# Reading an antibody interface on a DUF1971 protein

The surface this antibody covers is a patch of strands and loops on a DUF1971 domain-containing protein from Alphaproteobacteria. Leucines and aromatic side chains lie among charged residues, offering both greasy and polar contacts. The binder is an Fv, the paired variable domains of a heavy and a light chain. Every structure, ranking and effect on binding here is predicted by computer, and none is measured.

Target: MSDPDIQVSRAQPYRSTPIFDENSLPVALRERHDTKPGVWGLIRVLEGRLKLTILDPLYEAILEPDRPGVVIPQQPHFVTPIGAMKMQVDFYKEPPSTEP

Starting design: VH: EVQLQESGPSLVKPSQTLSLTCSVTGDSIGNGGYSWIRKFPGNKLEYMGYILPSGDTGYHPSLKSRISITRDTSKNQYYLQLNSVTTEDTATYYCARGITSYWGQGTSVTVSS VL: DIVLTQSPATLSVTPGDSVSLSCRASQSVDSSLHWYQQKSHESPRLLIKYAKTLLSGIPSRFSGSGSGTDFTLSINSVETEDFGMYFCQQLYSRSFTFGGGTKLEIK

This is the structural model for those sequences.
């Protein structure tokens, strides 16, 4: 007797970066980096486009305001601005909820 | 079931270009990235580089001036070219899915005059 | 570039012995280190990801430990199918460097 329309609690971030643009995005985020064990990242694009490259399992995605990226704990990755953009990373201690 | 098969010449002369093919069956190469790795005599492994579905590549710095990895999605194949080979390039060459998650069988290449 | 040094180069043991294989990095790679096995006439097989995570289907007698610069692959009670080459690989830099390998052979 479960109701499939019942919404579950969404994960909450415990920390966020400043908002960065294509000039202020730190070199460390443009180079291979990862999160600590047990830490997920949600990469949100506020304006423009950002390329996310995941090195393991090895794929790429174009991030946009309605298309955030998720990085699982310890996953090696980097980001590359595609022209003018603004972005922010939210950090979670559990898998983040998807917006859609 | 995904399978990777390397093919190409087993003998190449010094100063020539080594050209190898990786044929992929059981999945589309448009779904992710693929790599080339080689194993020298004496069991030393070297990661050579990768290619992503977009055609973007990442190469080992020591090979950057001589290496080219390309793909043909219509044939579901990707390729290695290594220019100006020497006897030091004698090795077994492997293609792999991802960085090194799943390896092909390998193909032996000897560089000798 | 990050250099991985594996020791010993060769380890001769009798089935049933327990062994430890060392991989030392020239700089910290945090936990971004993988272990591979390559038996004669086979392609390398991934055993352990991120220093300690044993892949599905790999026997529990294999385990990994370490972080930073010093890493160990342990095999508790070696079986005859375990003989072959073992390699470590770092995924901390985009060169993805391998160690020189340890040959595990029957005494």
């Amino acid at each position: 007797m479960s109701d499939p329309d019942i919404q579950v609690s969404r994960a909450q971030p415990y920390r966020s970066t400043p908002i960065f643009d294509e000039n202020s995005l730190p070199v460390a985020l443009r180079e291979r980096h990862d999160t600590k064990p047990g830490v997920w990242g949600l990469i949100r694009v506020l304006e423009g486009r950002l390329k996310l490259t995941i090195l393991d399992p090895l794929y790429e995605a174009i991030l946009e305001p309605d298309r955030p990226g998720v990085v699982i704990p310890q996953q090696p990755h980097f980001v590359t601005p595609i022209g003018a953009m603004k972005m922010q990373v939210d950090f979670y201690k559990e898998p983040p909820s998807t917006e859609p | 079931e995904v399978q990777l098969q390397e093919s190409g010449p087993s003998l190449v002369k010094p100063s020539q270009t080594l050209s190898l093919t990786c044929s992929v069956t059981g999945d589309s190469i448009g779904n992710g990235g693929y790599s080339w790795i080689r194993k020298f005599p004496g069991n030393k492994l070297e990661y050579m580089g990768y290619i992503l579905p977009s055609g973007d590549t990442g190469y080992h710095p020591s090979l950057k001036s001589r290496i080219s990895i390309t793909r043909d999605t219509s044939k579901n194949q990707y390729y290695l070219q290594l220019n100006s080979v020497t006897t030091e390039d004698t090795a077994t060459y492997y293609c792999a899915r991802g960085i090194t998650s799943y390896w092909g069988q390998g193909t032996s290449v000897t560089v000798s005059s | 570039d990050i250099v991985l040094t594996q020791s010993p180069a060769t380890l001769s043991v009798t089935p049933g012995d327990s062994v430890s294989l060392s991989c030392r990095a020239s700089q910290s790679v945090d936990s971004s280190l993988h272990w591979y096995q390559q038996k004669s006439h086979e392609s390398p097989r991934l055993l352990i990801k991120y220093a300690k995570t044993l892949l599905s289907g790999i026997p529990s007698r294999f385990s990994g430990s370490g972080s930073g610069t010093d890493f160990t692959l342990s095999i508790n009670s070696v079986e005859t199918e375990d003989f072959g080459m073992y390699f470590c690989q770092q995924l901390y830099s985009r060169s993805f460097t391998f160690g020189g390998g340890t040959k595990l052979e029957i005494k």

Residues are numbered sequentially along each chain, not by an antibody scheme. Each candidate is built on, and compared with, the baseline: the best design so far.

## Candidate 1

Heavy-chain Ser54Arg replaces a CDR-H2 serine that hydrogen-bonds to the target's Glu60 through both side chain and backbone. Light-chain Leu91Tyr changes a CDR-L3 residue whose backbone bonds to the target's Arg32.

The candidate ranks far lower, with no reliable pose. Arginine might seem a natural partner for glutamate, but both new side chains are larger and may crowd sites built around close backbone contacts.

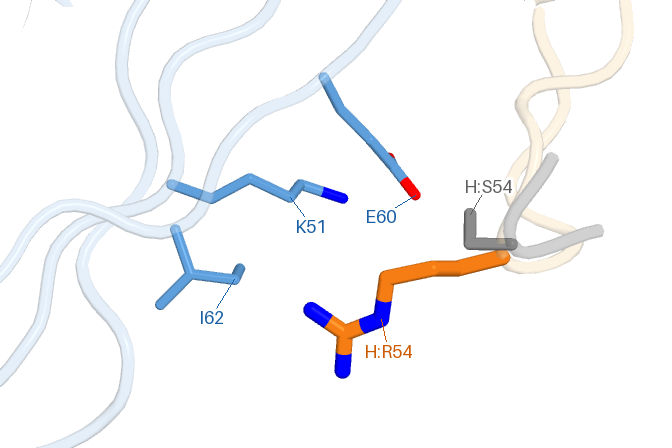
Heavy-chain Ser54Arg near the target's Lys51, Glu60 and Ile62, with the old side chain gray, the new one orange and target residues blue. The close-ups each come from a single predicted structure, whose polar contacts are dashed; the text follows the consensus of the predictions, so the two can differ.

## Candidate 2

Heavy-chain Leu52Val shortens a CDR-H2 side chain resting on the target's Leu58, Tyr59 and Glu60. Light-chain Ser32Trp, in CDR-L1, replaces a hydrogen-bond partner of the target's Arg32.

This pair falls far below the baseline, and its placement on the target is uncertain. Valine may not reach as leucine does, while tryptophan puts a large ring where a small hydroxyl served.

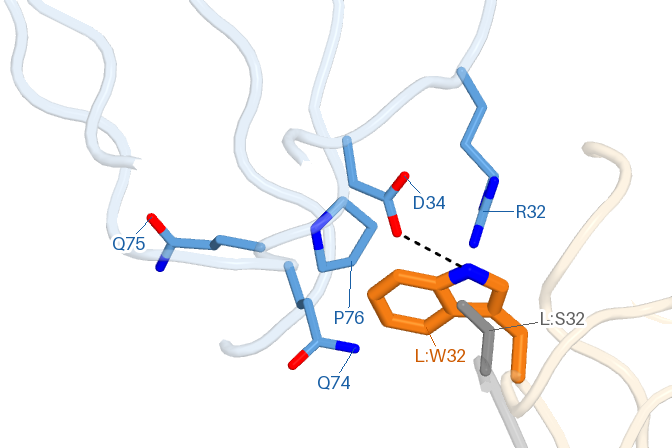
Light-chain Ser32Trp beside the target's Arg32, Asp34, Gln74, Gln75 and Pro76.

## Candidate 3

Heavy-chain Tyr50Thr removes a CDR-H2 ring that lies against the target's Leu55 and Leu58. Light-chain Ser31Ala alters a CDR-L1 residue that only grazes the target's Gln74.

The result ranks far lower, without a dependable binding mode. The lost ring is the likelier cause, since threonine offers little surface to cover those leucines.

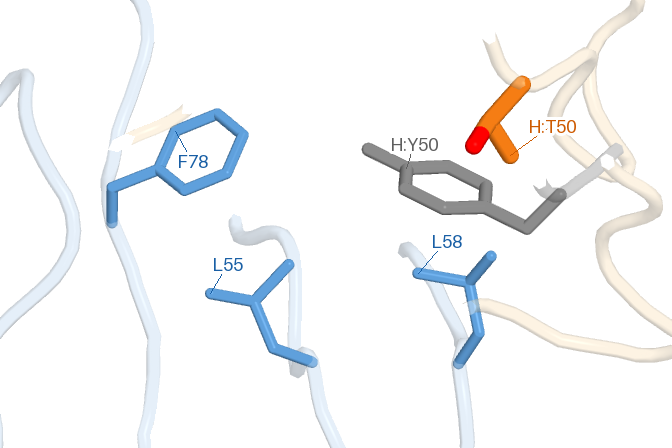
Heavy-chain Tyr50Thr with the target's Leu55, Leu58 and Phe78.

## Candidate 4

Light-chain Tyr50Pro + Arg94Lys edits two loops. In CDR-L2, the tyrosine hydrogen-bonds to the target's Asp56 and leans on its Pro76. In CDR-L3, the arginine lies against the target's Arg32 and Phe78.

This one ranks lower. The proline merely brushes the target's Gln74 and the lysine finds no lasting contact, although light-chain Lys49 now packs against the target's Asp56. Keeping the positive charge at 94 does not preserve its contacts, perhaps because lysine lacks arginine's flat end.

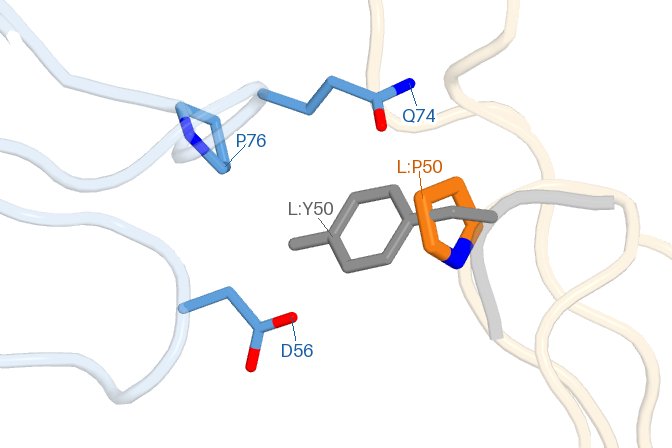
Light-chain Tyr50Pro near the target's Asp56, Gln74 and Pro76.

## Candidate 5

Heavy-chain Gly55Glu in CDR-H2 accompanies light-chain Ser93Thr in CDR-L3. Neither old residue consistently touches the target.

The pair ranks higher and becomes the baseline. Neither new residue makes steady contact either, so the contacts do not explain the gain. An effect on loop shape is possible.

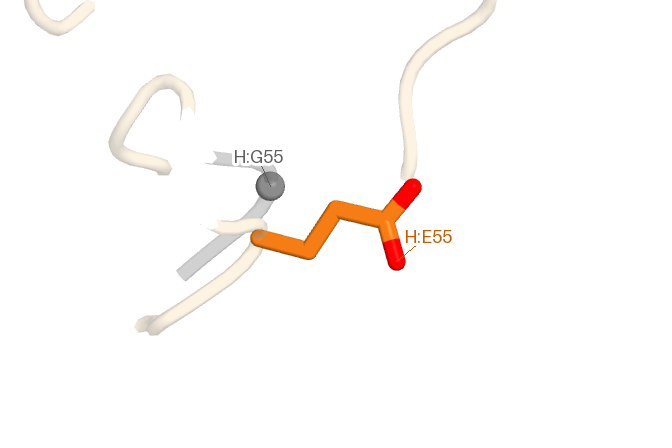
Heavy-chain Gly55Glu, with no target residue close enough to draw.

## Candidate 6

Heavy-chain Tyr50Ile swaps the ring covering the target's Leu55 and Leu58 for a branched side chain. Light-chain Tyr92Gln changes a CDR-L3 residue whose backbone bonds to the target's Arg32.

The ranking drops sharply, and no trustworthy pose emerges. Isoleucine is hydrophobic, but may be a poor substitute for a broad aromatic face. The glutamine could also contribute.

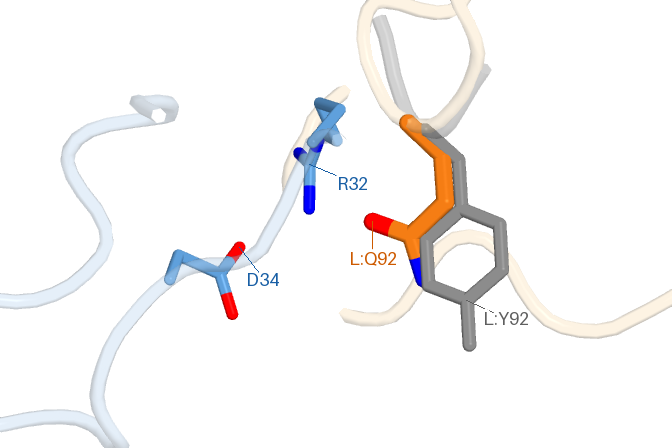
Light-chain Tyr92Gln, laid onto the earlier design's pose, with the target's Arg32 and Asp34.

## Candidate 7

Heavy-chain Gly33Ser adds a side chain where CDR-H1 makes a backbone-to-backbone hydrogen bond with the target's Leu58. Light-chain Ser32Ala removes the hydroxyl from a residue bonded to the target's Arg32.

Small as they are, these edits rank far lower and leave the pose unresolved. Glycine may be what lets the backbones meet. Meanwhile, neither alanine nor the earlier tryptophan retains the light-chain hydroxyl.

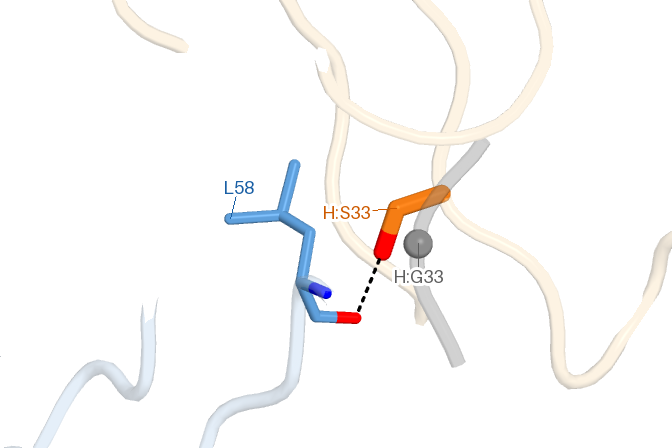
Heavy-chain Gly33Ser next to the target's Leu58.

## Candidate 8

Heavy-chain Gly58Asn + Ser101Asp changes residues in CDR-H2 and CDR-H3, both without regular target contact.

This candidate ranks higher, so both edits join the baseline. Heavy-chain Asn58 still makes no steady contact, and Asp101 sits near the target's Asp56, a like-charge pairing that would normally repel. These contacts do not account for the improvement, and neither edit can be credited alone.

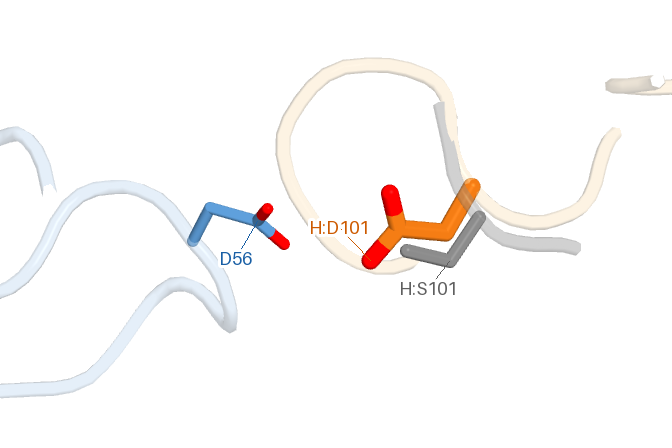
Heavy-chain Ser101Asp near the target's Asp56.

## Candidate 9

Heavy-chain Pro53Ala + Asp101Ser replaces a CDR-H2 proline resting on the target's Glu60 and reverts the aspartate near the target's Asp56.

It ranks lower. Each new residue only skims its target neighbor. Heavy-chain Leu52 also loses the target's Tyr59, and heavy-chain Ser54 loses a hydrogen bond that the baseline makes to the target's Lys51. The proline's rigid ring may hold both adjacent residues in position, though the reversion could matter too.

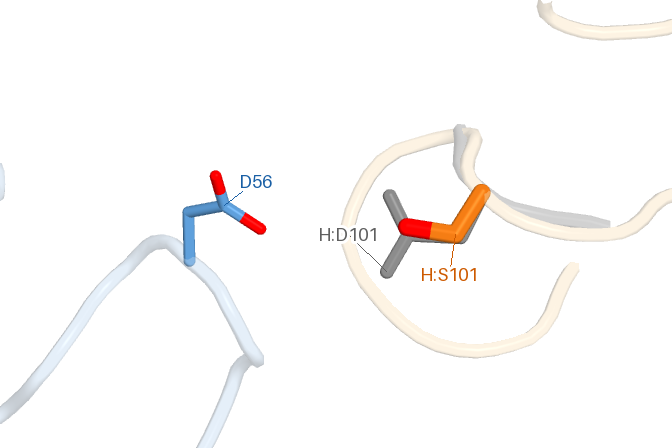
Heavy-chain Asp101Ser beside the target's Asp56.

## Candidate 10

Heavy-chain Gly33Ser + Tyr50Leu alters the glycine bonded to the target's Leu58 and the ring covering its Leu55 and Leu58.

The design ranks far lower and cannot be placed with confidence. Both edits may disturb the grip on the same target leucine, one through the backbone and one through packing.

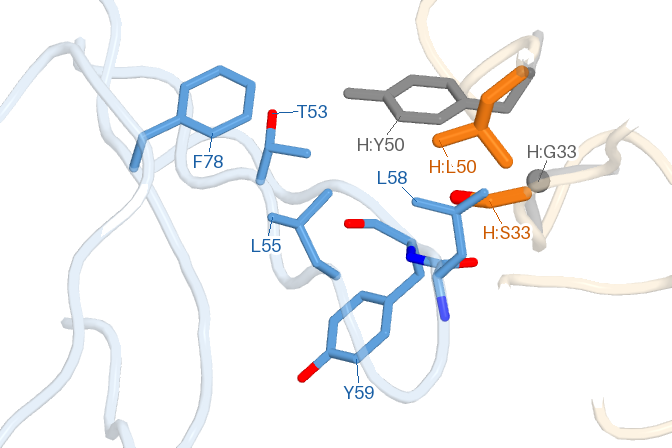
Heavy-chain Gly33Ser + Tyr50Leu, laid onto the earlier design's pose, with the target's Thr53, Leu55, Leu58, Tyr59 and Phe78.

## Candidate 11

Heavy-chain Gly98Glu changes a CDR-H3 residue in faint contact with the target's Leu58. Light-chain Tyr92Asp edits a backbone partner of the target's Arg32.

Together they rank far lower. Light-chain Asp92 keeps the backbone bond, but light-chain Phe96 comes off the target's Leu55. The new glutamate packs against the target's Pro57 and approaches its Asp56. Repulsion may contribute, though candidate 8 shows that a nearby acid is not always costly. Losing the tyrosine ring may also matter, as in candidate 6.

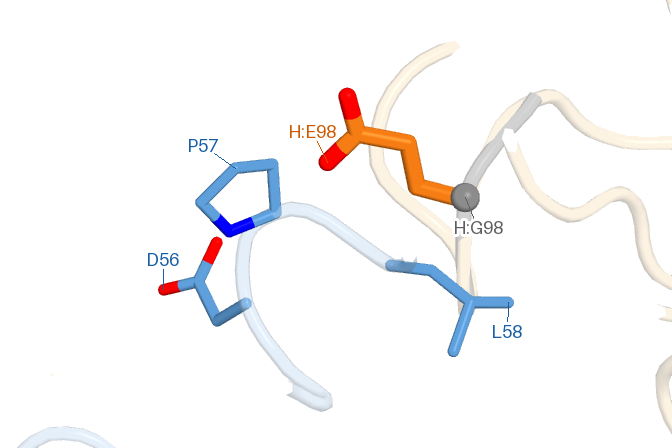
Heavy-chain Gly98Glu with the target's Asp56, Pro57 and Leu58.

## Candidate 12

Heavy-chain Gly32Arg + Asp56Trp replaces a CDR-H1 glycine that grazes the target's Leu58 and Tyr59, and a CDR-H2 aspartate that forms a salt bridge with the target's Lys51 while sitting near its Glu60.

The outcome is a much lower rank. The arginine makes only glancing contacts, and the tryptophan scarcely reaches the target's Lys51, which also loses its bond to heavy-chain Ser54. Light-chain Tyr50 gains packing on the target's Asp56, while heavy-chain Asp101 moves away from it. Light-chain Arg94 loses a baseline contact with the target's Leu55. Leaving the lysine without its partners is a plausible cost.

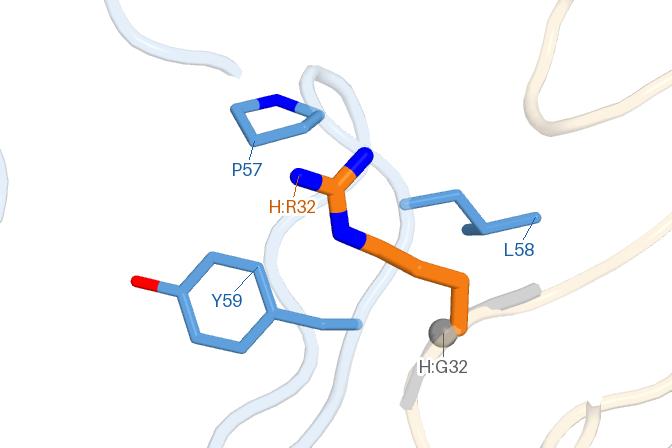
Heavy-chain Gly32Arg near the target's Pro57, Leu58 and Tyr59.

## Candidate 13

Heavy-chain Gly33Ser + Leu52Pro changes the backbone partner of the target's Leu58 and the leucine spanning its Leu58, Tyr59 and Glu60.

This ranks far lower, with no convincing pose. A proline directly before heavy-chain Pro53 could distort the loop, but the serine is also a suspect.

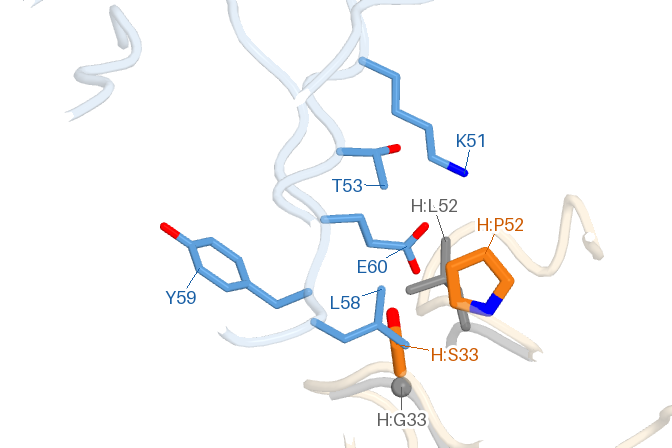
Heavy-chain Gly33Ser + Leu52Pro, laid onto the earlier design's pose, with the target's Lys51, Thr53, Leu58, Tyr59 and Glu60.

## Candidate 14

Heavy-chain Asp56Tyr replaces the salt-bridge partner of the target's Lys51. Light-chain Phe96Tyr adds a hydroxyl to a CDR-L3 ring pressed against the target's Leu55.

The pair lands far lower in the ranking. Heavy-chain Tyr56 reaches the target's Phe78, but light-chain Tyr96 hardly meets the target's Leu55. Light-chain Arg94 loses that leucine too, and light-chain Tyr50 leaves the target's Pro76. New aromatic packing apparently cannot repay the lost salt bridge and looser hydrophobic contacts.

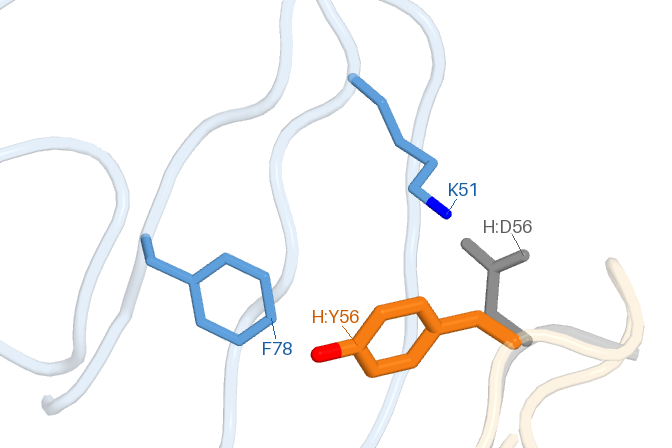
Heavy-chain Asp56Tyr with the target's Lys51 and Phe78.

## Candidate 15

Heavy-chain Tyr34Val + Tyr50Arg removes two rings: one in CDR-H1 that lightly touches the target's Leu58, and the one covering its Leu55 and Leu58.

The candidate ranks far lower, and its pose is uncertain. A charge against leucines is probably unfavorable. Threonine, isoleucine, leucine and arginine at heavy-chain 50 all accompany the same result, suggesting that the ring matters, although each comes with a second edit.

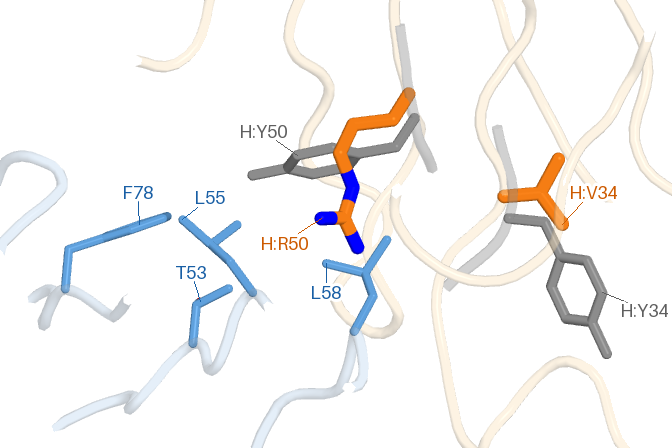
Heavy-chain Tyr34Val + Tyr50Arg, laid onto the earlier design's pose, with the target's Thr53, Leu55, Leu58 and Phe78.

## Candidate 16

Heavy-chain Pro53Ala replaces the proline on the target's Glu60. Light-chain Thr93Ser reverts a residue with no steady target contact.

The rank is lower. The alanine makes a backbone hydrogen bond to the target's Glu60, and the serine brushes its Arg32. Yet heavy-chain Leu52 again loses the target's Tyr59, and heavy-chain Ser54 its Lys51. The same losses as in candidate 9, with a different companion edit, support the idea that proline organizes this loop.

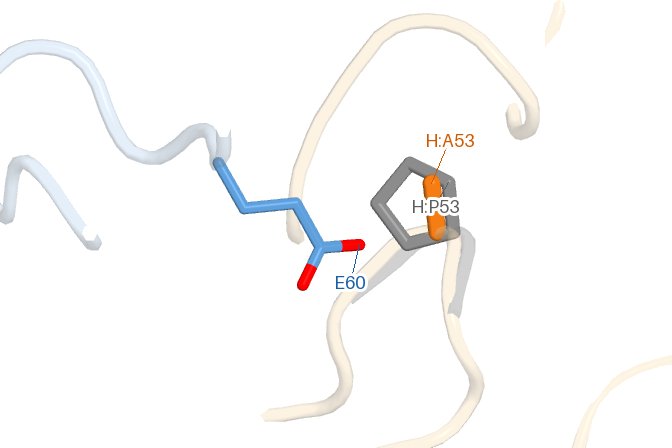
Heavy-chain Pro53Ala beside the target's Glu60.

## Candidate 17

Heavy-chain Gly33Ser + Leu52Phe alters the glycine bonded to the target's Leu58 and enlarges the side chain lying along its Leu58, Tyr59 and Glu60.

This design ranks far lower, with no credible pose. Phenylalanine may be too bulky, but every candidate carrying Gly33Ser fares this way, so the ring's own effect is unclear.

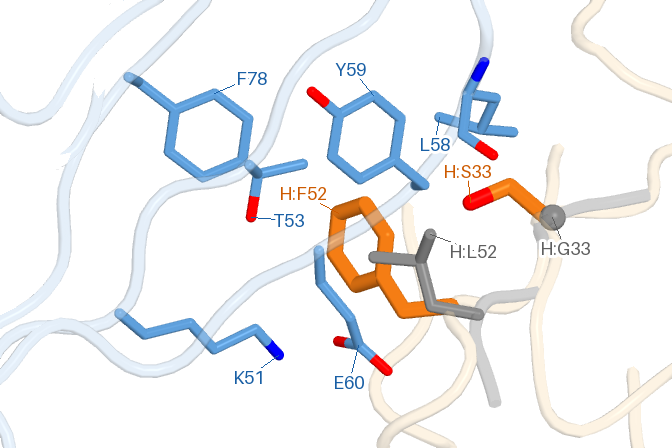
Heavy-chain Gly33Ser + Leu52Phe, laid onto the earlier design's pose, with the target's Lys51, Thr53, Leu58, Tyr59, Glu60 and Phe78.

## What this target wants from a binder

The best design is candidate 8, carrying heavy-chain Gly55Glu + Gly58Asn + Ser101Asp and light-chain Ser93Thr. It ranks far higher than the start, and its interface is predicted with confidence.

Final design: VH: EVQLQESGPSLVKPSQTLSLTCSVTGDSIGNGGYSWIRKFPGNKLEYMGYILPSEDTNYHPSLKSRISITRDTSKNQYYLQLNSVTTEDTATYYCARGITDYWGQGTSVTVSS VL: DIVLTQSPATLSVTPGDSVSLSCRASQSVDSSLHWYQQKSHESPRLLIKYAKTLLSGIPSRFSGSGSGTDFTLSINSVETEDFGMYFCQQLYTRSFTFGGGTKLEIK

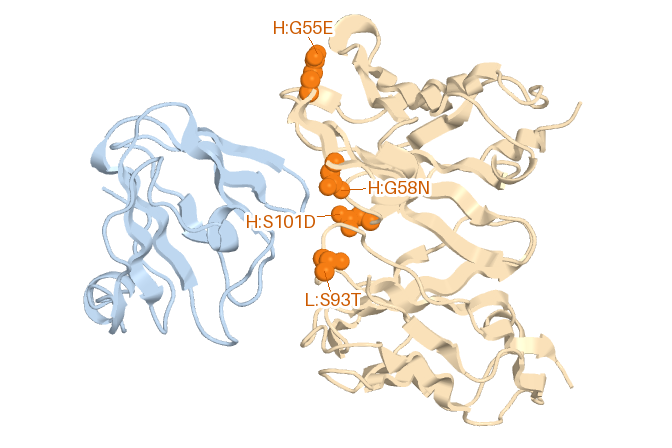
The whole final complex, with the target pale blue, the binder pale orange and side chains that differ from the start as orange spheres.

The predictions favor close hydrophobic cover for the target's Leu55 and Leu58, supplied by heavy-chain Tyr50, Leu52 and Ile99 and light-chain Phe96. They also favor glycine at heavy-chain 33, where the backbones meet.

Around that center, the modelled interface pairs the target's charges with polar partners. Its Lys51 and Glu60 meet the small hydroxyl of heavy-chain Ser54, probably positioned by Pro53, and the lysine also takes the acid of heavy-chain Asp56. The target's Asp56 pairs with light-chain Tyr50 and framework Lys49. Its Arg32 bonds to light-chain Ser32 and the backbones of light-chain Leu91 and Tyr92, while light-chain Arg94 lies across the target's Leu55 and Phe78.

Because edits come in pairs, these individual preferences remain inferences. Overall, the predictions disfavor adding bulk at backbone contacts, removing contacting rings and trading the salt bridge for aromatic packing. They favor keeping this contact network intact and exploring the loop positions beside it, where both gains arise.